A protein surface that mixes charged side chains with hydrophobic patches poses a double problem. A binder has to cover the nonpolar parts while offering each charge it buries a partner to replace the lost water. The target here, the bacterial ribonuclease VapC, presented such a surface across its helices and loops, and the binder was an antibody Fv. All structures and effects described came from computational prediction rather than measurement, and real binding may differ.

Target sequence: MRVFIDTNLWAYRLDRREPDKSEFVGNWLRELALENEIVISTQVLIELRSVLTRKLKPALSWHDTRAALEALAEFEVVPANTSLVLDAHELSRARKLSWFDALIVEAAIRSGCERLYSEDLGHEQMIEELKVENPFISAE

Starting design: VH: QVQLVQSGAEVKKPGASVKVSCKAFGYTFTNTDSHWVRQAPGQGLEWVGWIHLEDGKTNYAQKFQGRVTMTRDTSISTAYMELSRLRSDDTAVYYCARGDETKLFPGIMDYWGQGTMVTVSS VL: DIQMTQSPSSVSASVGDRVTIACRASQSILFELNWYQQRPGKAPQLLIYAVKILDSGVPSRFSGSGSGTDFTLTINSLQPEDFATYYCQQSLVYPYTFGGGTKLEIK

Predicted structure:
């Protein structure tokens, strides 16, 4: 199954101040990778860079931030382009999504993902064939 | 400079307990984790567990659950590992290792103590 | 538990040689693979983290590669101080686990 993982889940794995959530995400990623193809987008990388350098306390070093981005770039990355932006603009109106949420959802849809994992989007929401899940709510 | 200094070698009988200390120098103690890793003579490395030094939360390998206790005293920048009900196969060098919060993820152990030999003999 | 398997268990090599050490995880560990060097009678030292990132002060003759389950440590132009035991370690899930080690001996 193809699954899309939103920025904040990656950030939790790396957040030393949230050891319980970091542990949960580590176990969850291991199980997910057994049976699924993990997809992200250029926007996930852009947002993650901002989180790692500005929001984490302490912030990651320049070298470790680059390392995190390089490591995530080994997954399938949906590129940002004009077509994505225009389709997300329409999706935002049609589904009443915030702009950044619409960009994430559109990347997940166009890459053929069946699940979008996010803490911030509506748990169990269906957008076309894409099911949105919050792993902190649905998992043991 | 970053340094971890461990307590000296111990000789124990089966059934006893041992408490190993690890004093940190040259960094902010509570911004890190303390990992404990052991190495039996001529053998490889085995992770025992860790303690998050700010709040004292612990995670132990299942093999040691119920026999190991990790604590810390933040006022003297010192972490402790106590292993109870010792057996001869607990004979090993016990290392403390730092998990620095600025590293990419928690299980990276960037600085290690010199090791403490614990010998359990009948 | 995730089993980490290293091969070979030992290798004899000469100064100036190129050496490769393999590490395999029993399940995907994504990119959370670290390498440690342990010289005889000394504590382990971090060498590489996150597959390929050299720790501060580690010489550029060391490199790491791989992803998922299969990883490699490479030492180019072996130096006398490189004769040691090397361990891989996964840090994705508890318990953190090490490979069995690869002892690099002078020939």
């Amino acid at each position: 199954m193809r699954v899309f993982i939103d920025t904040n889940l990656w950030a939790y794995r790396l957040d030393r101040r949230e050891p319980d959530k970091s542990e949960f995400v580590g176990n969850w990623l291991r199980e997910l990778a057994l049976e699924n193809e993990i997809v992200i987008s250029t926007q996930v990388l852009i947002e993650l860079r901002s989180v790692l350098t500005r929001k984490l306390k302490p912030a990651l070093s320049w070298h470790d931030t680059r390392a995190a981005l390089e490591a995530l770039a080994e997954f399938e990355v949906v590129p940002a382009n004009t077509s994505l932006v225009l389709d997300a603009h329409e999706l935002s109106r049609a589904r009443k999504l915030s702009w950044f949420d619409a960009l994430i959802v559109e990347a997940a849809i166009r890459s053929g993902c069946e699940r979008l994992y996010s803490e911030d989007l509506g748990h169990e929401q269906m957008i076309e064939e894409l099911k949105v899940e919050n792993p902190f709510i649905s998992a043991e | 400079q970053v340094q971890l200094v461990q307590s000296g070698a111990e000789v124990k009988k089966p059934g006893a307990s041992v408490k190993v200390s690890c004093k940190a120098f040259g960094y902010t103690f509570t911004n890190t984790d303390s990992h404990w890793v052991r190495q039996a003579p001529g053998q490889g490395l085995e992770w025992v567990g860790w303690i998050h030094l700010e709040d004292g939360k612990t995670n132990y390998a299942q093999k040691f659950q119920g026999r190991v206790t990790m604590t810390r005293d933040t006022s003297i920048s010192t972490a402790y590992m106590e292993l109870s009900r010792l057996r001869s196969d607990d004979t090993a060098v016990y290392y403390c290792a730092r998990g620095d919060e600025t590293k990419l993820f928690p299980g990276i152990m960037d600085y290690w103590g010199q090791g403490t030999m614990v010998t359990v003999s009948s | 538990d995730i089993q980490m398997t290293q091969s070979p268990s030992s290798v004899s090599a000469s100064v100036g040689d190129r050496v490769t050490i393999a590490c395999r995880a029993s399940q995907s560990i994504l990119f959370e693979l670290n390498w440690y060097q342990q010289r005889p009678g000394k504590a382990p030292q971090l060498l590489i983290y996150a597959v390929k990132i050299l720790d501060s002060g580690v010489p550029s003759r060391f490199s790491g590669s791989g992803s998922g389950t299969d990883f490699t440590l490479t030492i180019n132009s072996l130096q006398p101080e490189d004769f040691a035991t090397y361990y891989c370690q996964q840090s994705l899930v508890y318990p953190y686990t090490f490979g069995g080690g690869t002892k690099l001996e002078i020939k």

Residues are numbered sequentially along each chain, not by an antibody scheme, and binder residues are marked VH or VL. Each variant was made from the best design so far, the incumbent, and compared with it.

## Variant 1: VH F105I and VL L30T

Pairing VH F105I in CDR-H3 with VL L30T in CDR-L1 lowered predicted affinity. Both substitutions put a smaller, beta-branched side chain in place of a hydrophobic one. Neither the starting design nor this variant could be placed reliably on the target, so contacts could not explain the loss. The start remained the incumbent.

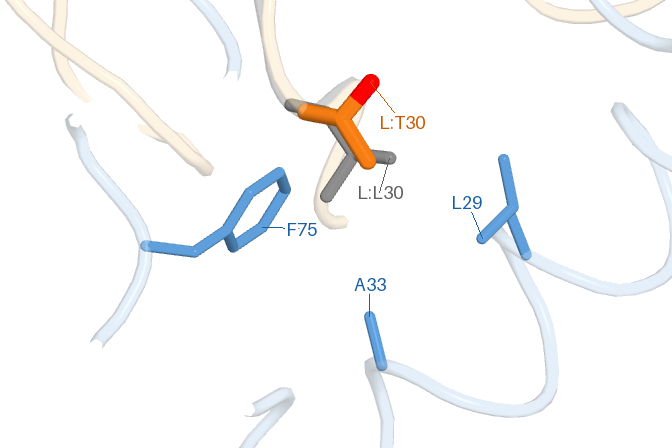
VL L30T is shown with target L29, A33 and F75, with the old side chain in gray, the new one in orange and target residues in blue. Dashes in these pictures mark polar contacts in a single prediction; the text follows the consensus of the predictions, so the two can differ.

## Variant 2: VH P106I and VL F31L

With VH P106I in CDR-H3 and VL F31L in CDR-L1, predicted affinity fell. One substitution removed proline's restraint on the backbone, and the other exchanged an aromatic ring for an aliphatic group. The binding geometry was still uncertain, and neither could be blamed alone. Both were dropped.

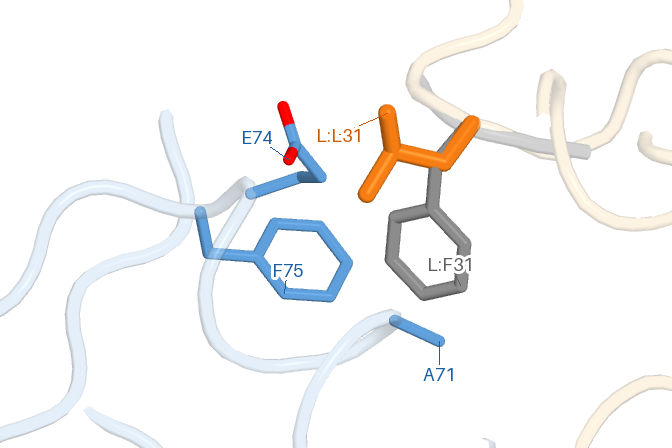
VL F31L is shown with target A71, E74 and F75, with the old binder laid onto the new pose.

## Variant 3: VL F31A

The single substitution VL F31A was expected to reduce affinity and was not kept. Alanine removes the ring while retaining the first side-chain carbon, so the result suggested that the ring was useful. Without a trustworthy model of either complex, its role remained open.

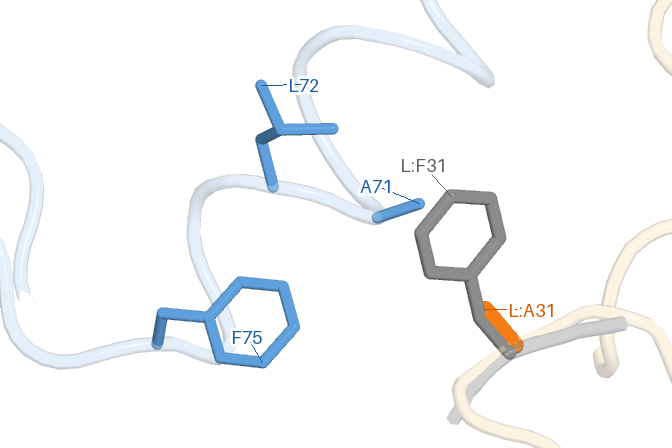
VL F31A is shown with target A71, L72 and F75.

## Variant 4: VH P106F

Predicted affinity rose with VH P106F. Whereas the start had no dependable placement, this variant set its new CDR-H3 phenylalanine against target R16, P19 and S22, where a loop runs into a helix. An aromatic face can rest on both arginine and proline, which may have helped seat the antibody, although the old contacts were unavailable for comparison. This variant became the incumbent.

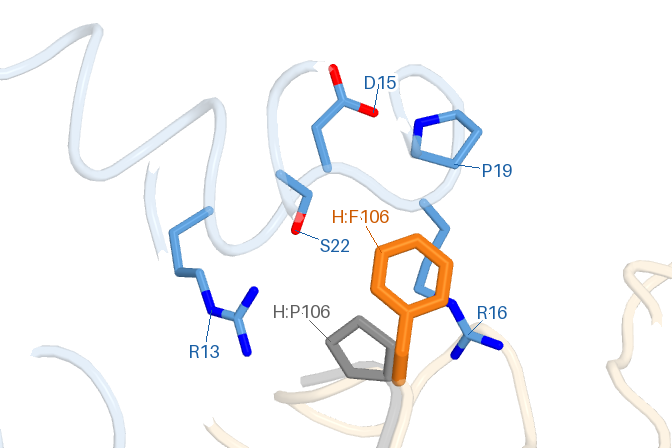
VH P106F is shown with target R13, D15, R16, P19 and S22.

## Variant 5: VH E101Y

VH E101Y, also in CDR-H3, was expected to enhance affinity. The glutamate had lain against target R16 and P58 without forming a salt bridge. Tyrosine kept both contacts and reached target R17, so a broad ring plausibly fitted these loops better than a carboxylate did.

Elsewhere, VH N31 gained a hydrogen bond to target R17 and contact with target P58, while VH W50 met target P19. The substitution was carried forward.

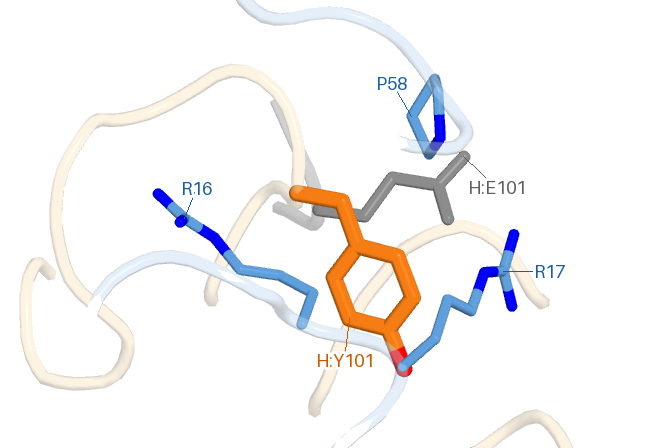
VH E101Y is shown with target R16, R17 and P58.

## Variant 6: VL Y49K

The framework substitution VL Y49K sent predicted affinity down sharply. The tyrosine had rested against target D64 and hydrogen-bonded to it, whereas the lysine variant had no reliable binding geometry. Lysine might seem a natural partner for aspartate, but a flexible charged chain apparently could not replace a rigid ring with a well-placed hydroxyl. The incumbent stood.

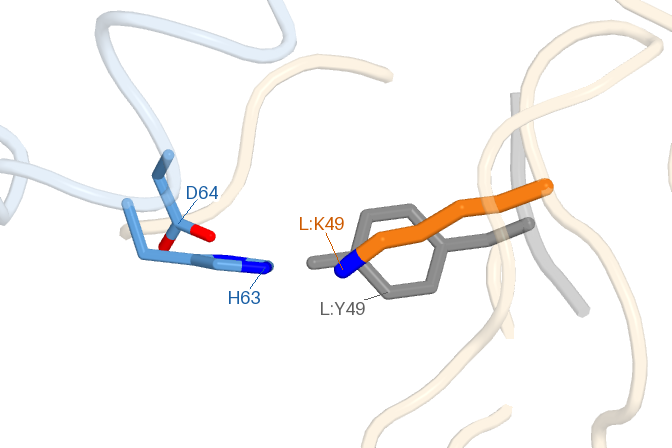
VL Y49K is shown with target H63 and D64.

## Variant 7: VH L104P and VH F106P

Combining VH L104P with VH F106P, which restored the starting proline, raised predicted affinity. VH L104 had touched target L14, A67 and A68, with backbone hydrogen bonds to target R16 and D64. Its replacement sat against target D64 and A68 without those bonds. VH P106 contacted target R13 and R16, giving up the phenylalanine's contacts with target D15, P19 and S22. Meanwhile VH K103 gained a salt bridge to target D64, and VL Y49 lost its packing against that residue.

Prolines restrict the backbone, and these may have held CDR-H3 in a shape suited to the site. Their separate contributions were unknown, and both passed into the new incumbent.

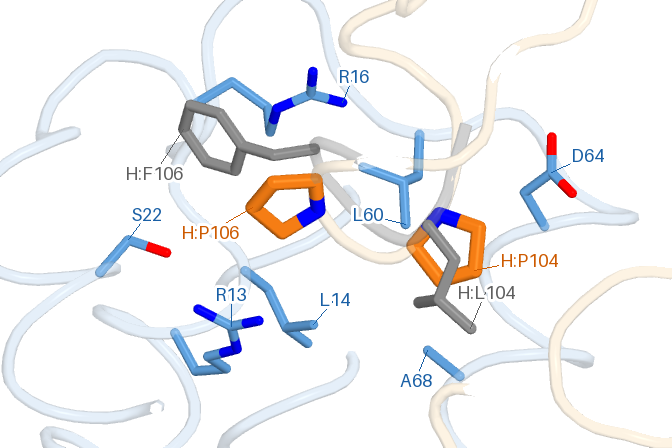
VH L104P and VH F106P are shown with target R13, L14, R16, S22, L60, D64 and A68.

## Variant 8: VL Y94F

VL Y94F in CDR-L3 produced a large rise in predicted affinity. Only a hydroxyl was removed, and both rings lay against target E23, so the local contact explained little. Elsewhere, VH K57 gained a salt bridge to target E23, VH Y101 a backbone hydrogen bond to target R16, and VH F105 contact with target A68. VH E54 lost its packing against target R17, and VH D100 its backbone hydrogen bond to target R16.

Removing the hydroxyl may have left the target glutamate freer to pair with the lysine. The variant took over as incumbent.

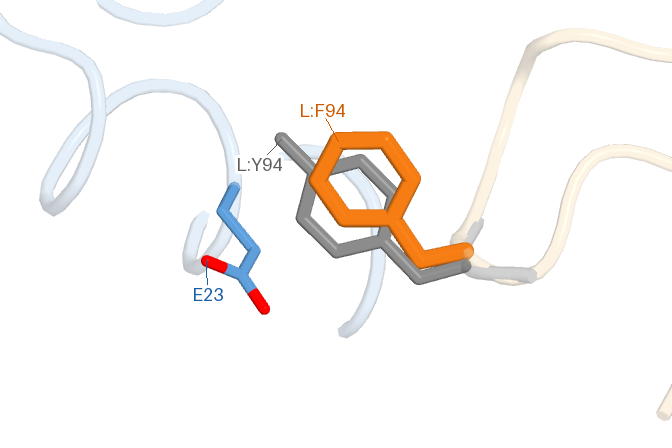
VL Y94F is shown with target E23.

## Variant 9: VH D33Y and VL L30I

Predicted affinity fell steeply when VH D33Y in CDR-H1 accompanied VL L30I. The aspartate had only grazed target R16, while the tyrosine hydrogen-bonded to that residue's backbone and touched target P19. VL I30 kept the leucine's contacts with target L29 and F75, and VL Q27 reached target L34.

However, VH T30 lost its backbone hydrogen bond to target R17, and VH N31 and VH W50 parted from target P58 and P19, respectively. The bulky tyrosine may have displaced its neighbours, though the isoleucine could also have contributed. Neither was retained.

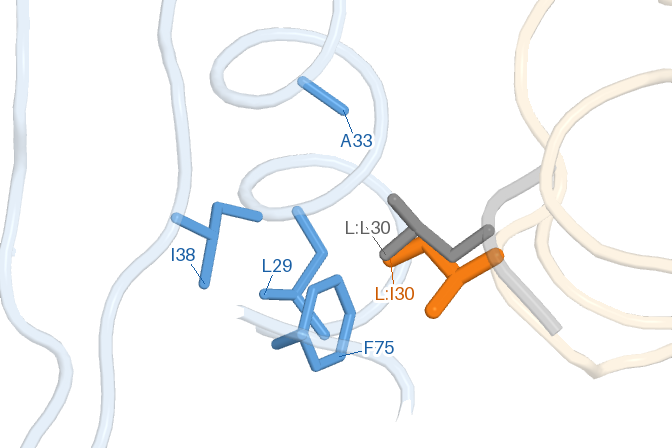
VL L30I is shown with target L29, A33, I38 and F75.

## Variant 10: VH F105G

VH F105G left predicted affinity about the same. Glycine preserved the backbone hydrogen bond to target R16 but gave up the ring's contacts with target L14, A68, A71 and L72. The backbone bond from VH Y101 to target R16 also disappeared. The contacts did not explain why this cost so little, a reminder that a well-packed side chain need not be essential. The incumbent kept its phenylalanine.

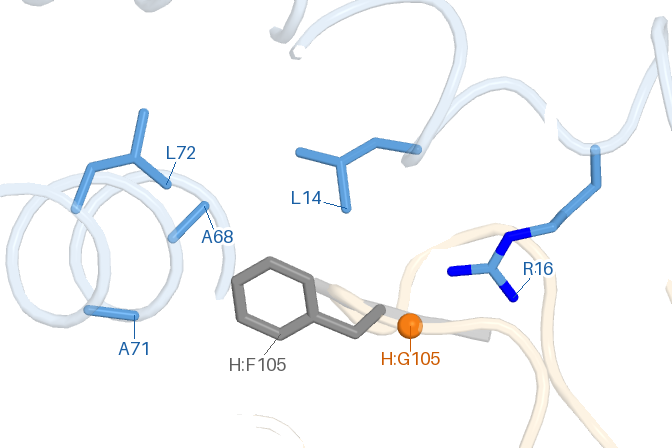
VH F105G is shown with target L14, R16, A68, A71 and L72.

## Variant 11: VL E32K and VL L92Y

Together, VL E32K in CDR-L1 and VL L92Y in CDR-L3 were expected to reduce affinity greatly. VL E32 had formed a salt bridge with target R13. VL L92 had hydrogen-bonded to the same arginine through its backbone and lain against target G26 and R30.

The variant could not be positioned with confidence. Charge repulsion from the arginine was a plausible cause, as was crowding of the helix by tyrosine, but the pair did not separate them. Both were discarded.

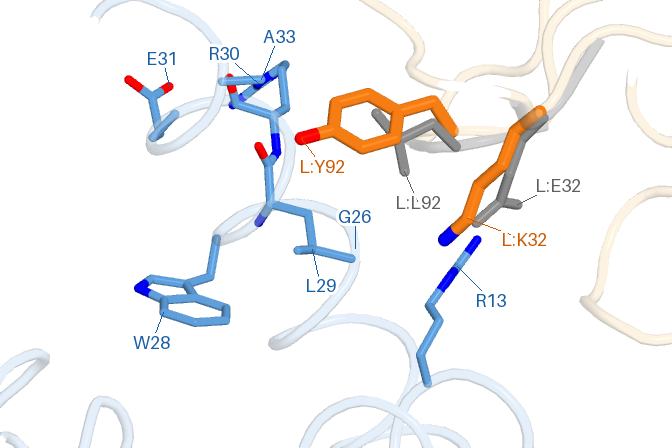
VL L92Y and VL E32K are shown with target R13, G26, W28, L29, R30, E31 and A33, with the variant laid onto the earlier design's pose.

## Variant 12: VH P104W

A fall in predicted affinity followed VH P104W. Tryptophan kept the proline's contacts with target D64 and A68 and added target L14, L60 and A71. VH D33 gained a salt bridge and VH D100 a backbone hydrogen bond to target R16, while VH E54 packed against target R17.

Against that, VH Y101 and VH F105 lost their backbone bonds to target R16, and the latter also left target A68. As with leucine here, wider contact did not mean a better design, perhaps because loop shape mattered more. The proline stayed.

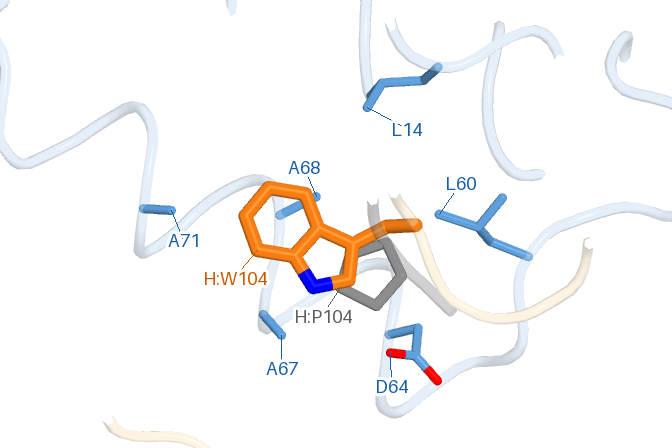
VH P104W is shown with target L14, L60, D64, A67, A68 and A71.

## Variant 13: VH N31R and VH W50M

VH N31R in CDR-H1 and VH W50M in CDR-H2 jointly caused a large drop in predicted affinity. The arginine still touched target P58 but lacked the asparagine's hydrogen bond to target R17. Methionine made no consistent contact where tryptophan had covered target P19. Target R17 also lost its interactions with VH T30 and VH Y101, and the latter's backbone bond to target R16 vanished.

Added positive charge near the target arginines, the missing ring, or both may have loosened this region. The incumbent was unchanged.

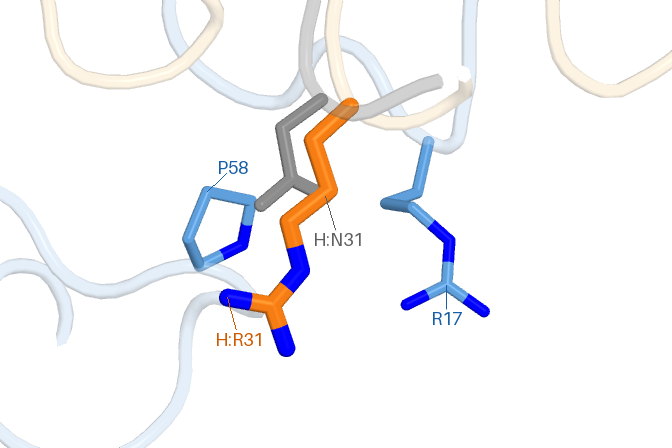
VH N31R is shown with target R17 and P58.

## Variant 14: VH Y101W

With VH Y101W, predicted affinity held roughly steady. Tryptophan reproduced the tyrosine's packing against target R16, R17 and P58 and its backbone hydrogen bond to target R16. VH P104 gained contact with target A67, while VH T30 lost its backbone bond to target R17. Either aromatic side chain seemed adequate, and tyrosine was retained.

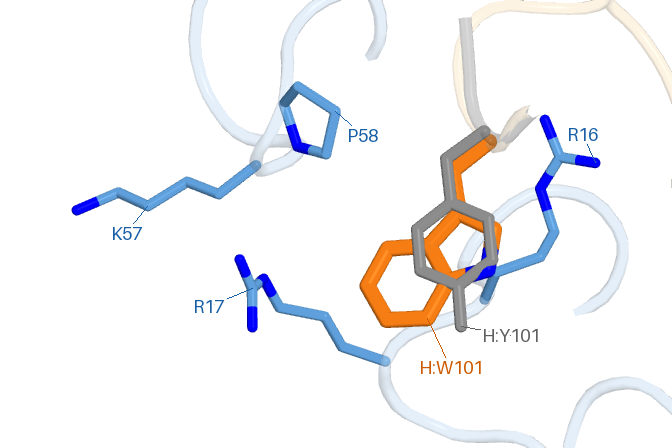
VH Y101W is shown with target R16, R17, K57 and P58.

## The resulting design and the target's preferences

The best design overall was variant 8, which differed from the start by VH E101Y, VH L104P and VL Y94F. Its predicted affinity was far higher, and its interface was modelled with confidence.

Final design: VH: QVQLVQSGAEVKKPGASVKVSCKAFGYTFTNTDSHWVRQAPGQGLEWVGWIHLEDGKTNYAQKFQGRVTMTRDTSISTAYMELSRLRSDDTAVYYCARGDYTKPFPGIMDYWGQGTMVTVSS VL: DIQMTQSPSSVSASVGDRVTIACRASQSILFELNWYQQRPGKAPQLLIYAVKILDSGVPSRFSGSGSGTDFTLTINSLQPEDFATYYCQQSLVFPYTFGGGTKLEIK

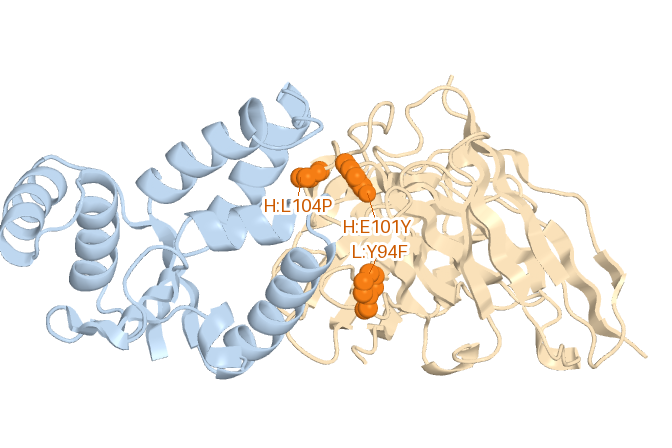
The whole final complex is shown with the target in pale blue, the binder in pale orange and side chains that differ from the start as orange spheres.

Around target R16, R17, P19 and P58, the predictions favored an aromatic residue at VH 101, supported by polar VH N31, aromatic VH W50 and hydrogen bonds from the CDR-H3 backbone. They favored prolines together at VH 104 and 106, while the ring at VH 105 appeared dispensable. At VL 94, phenylalanine was strongly preferred to tyrosine.

In the best model, charged residues had complementary partners: VL E32 for target R13, VH K57 for target D20 and E23, and VH K103 and VL Y49 for target D64. Hydrophobic VL L30 and VL F31 covered the patch around target F75.

The predictions disfavored lysine at VL 49, alanine at VL 31 and tryptophan at VH 104. Less certainly, since these came in pairs, they argued against positive charge at VL 32 or VH 31, extra bulk at VH 33 or VL 92, and loss of the ring at VH 50.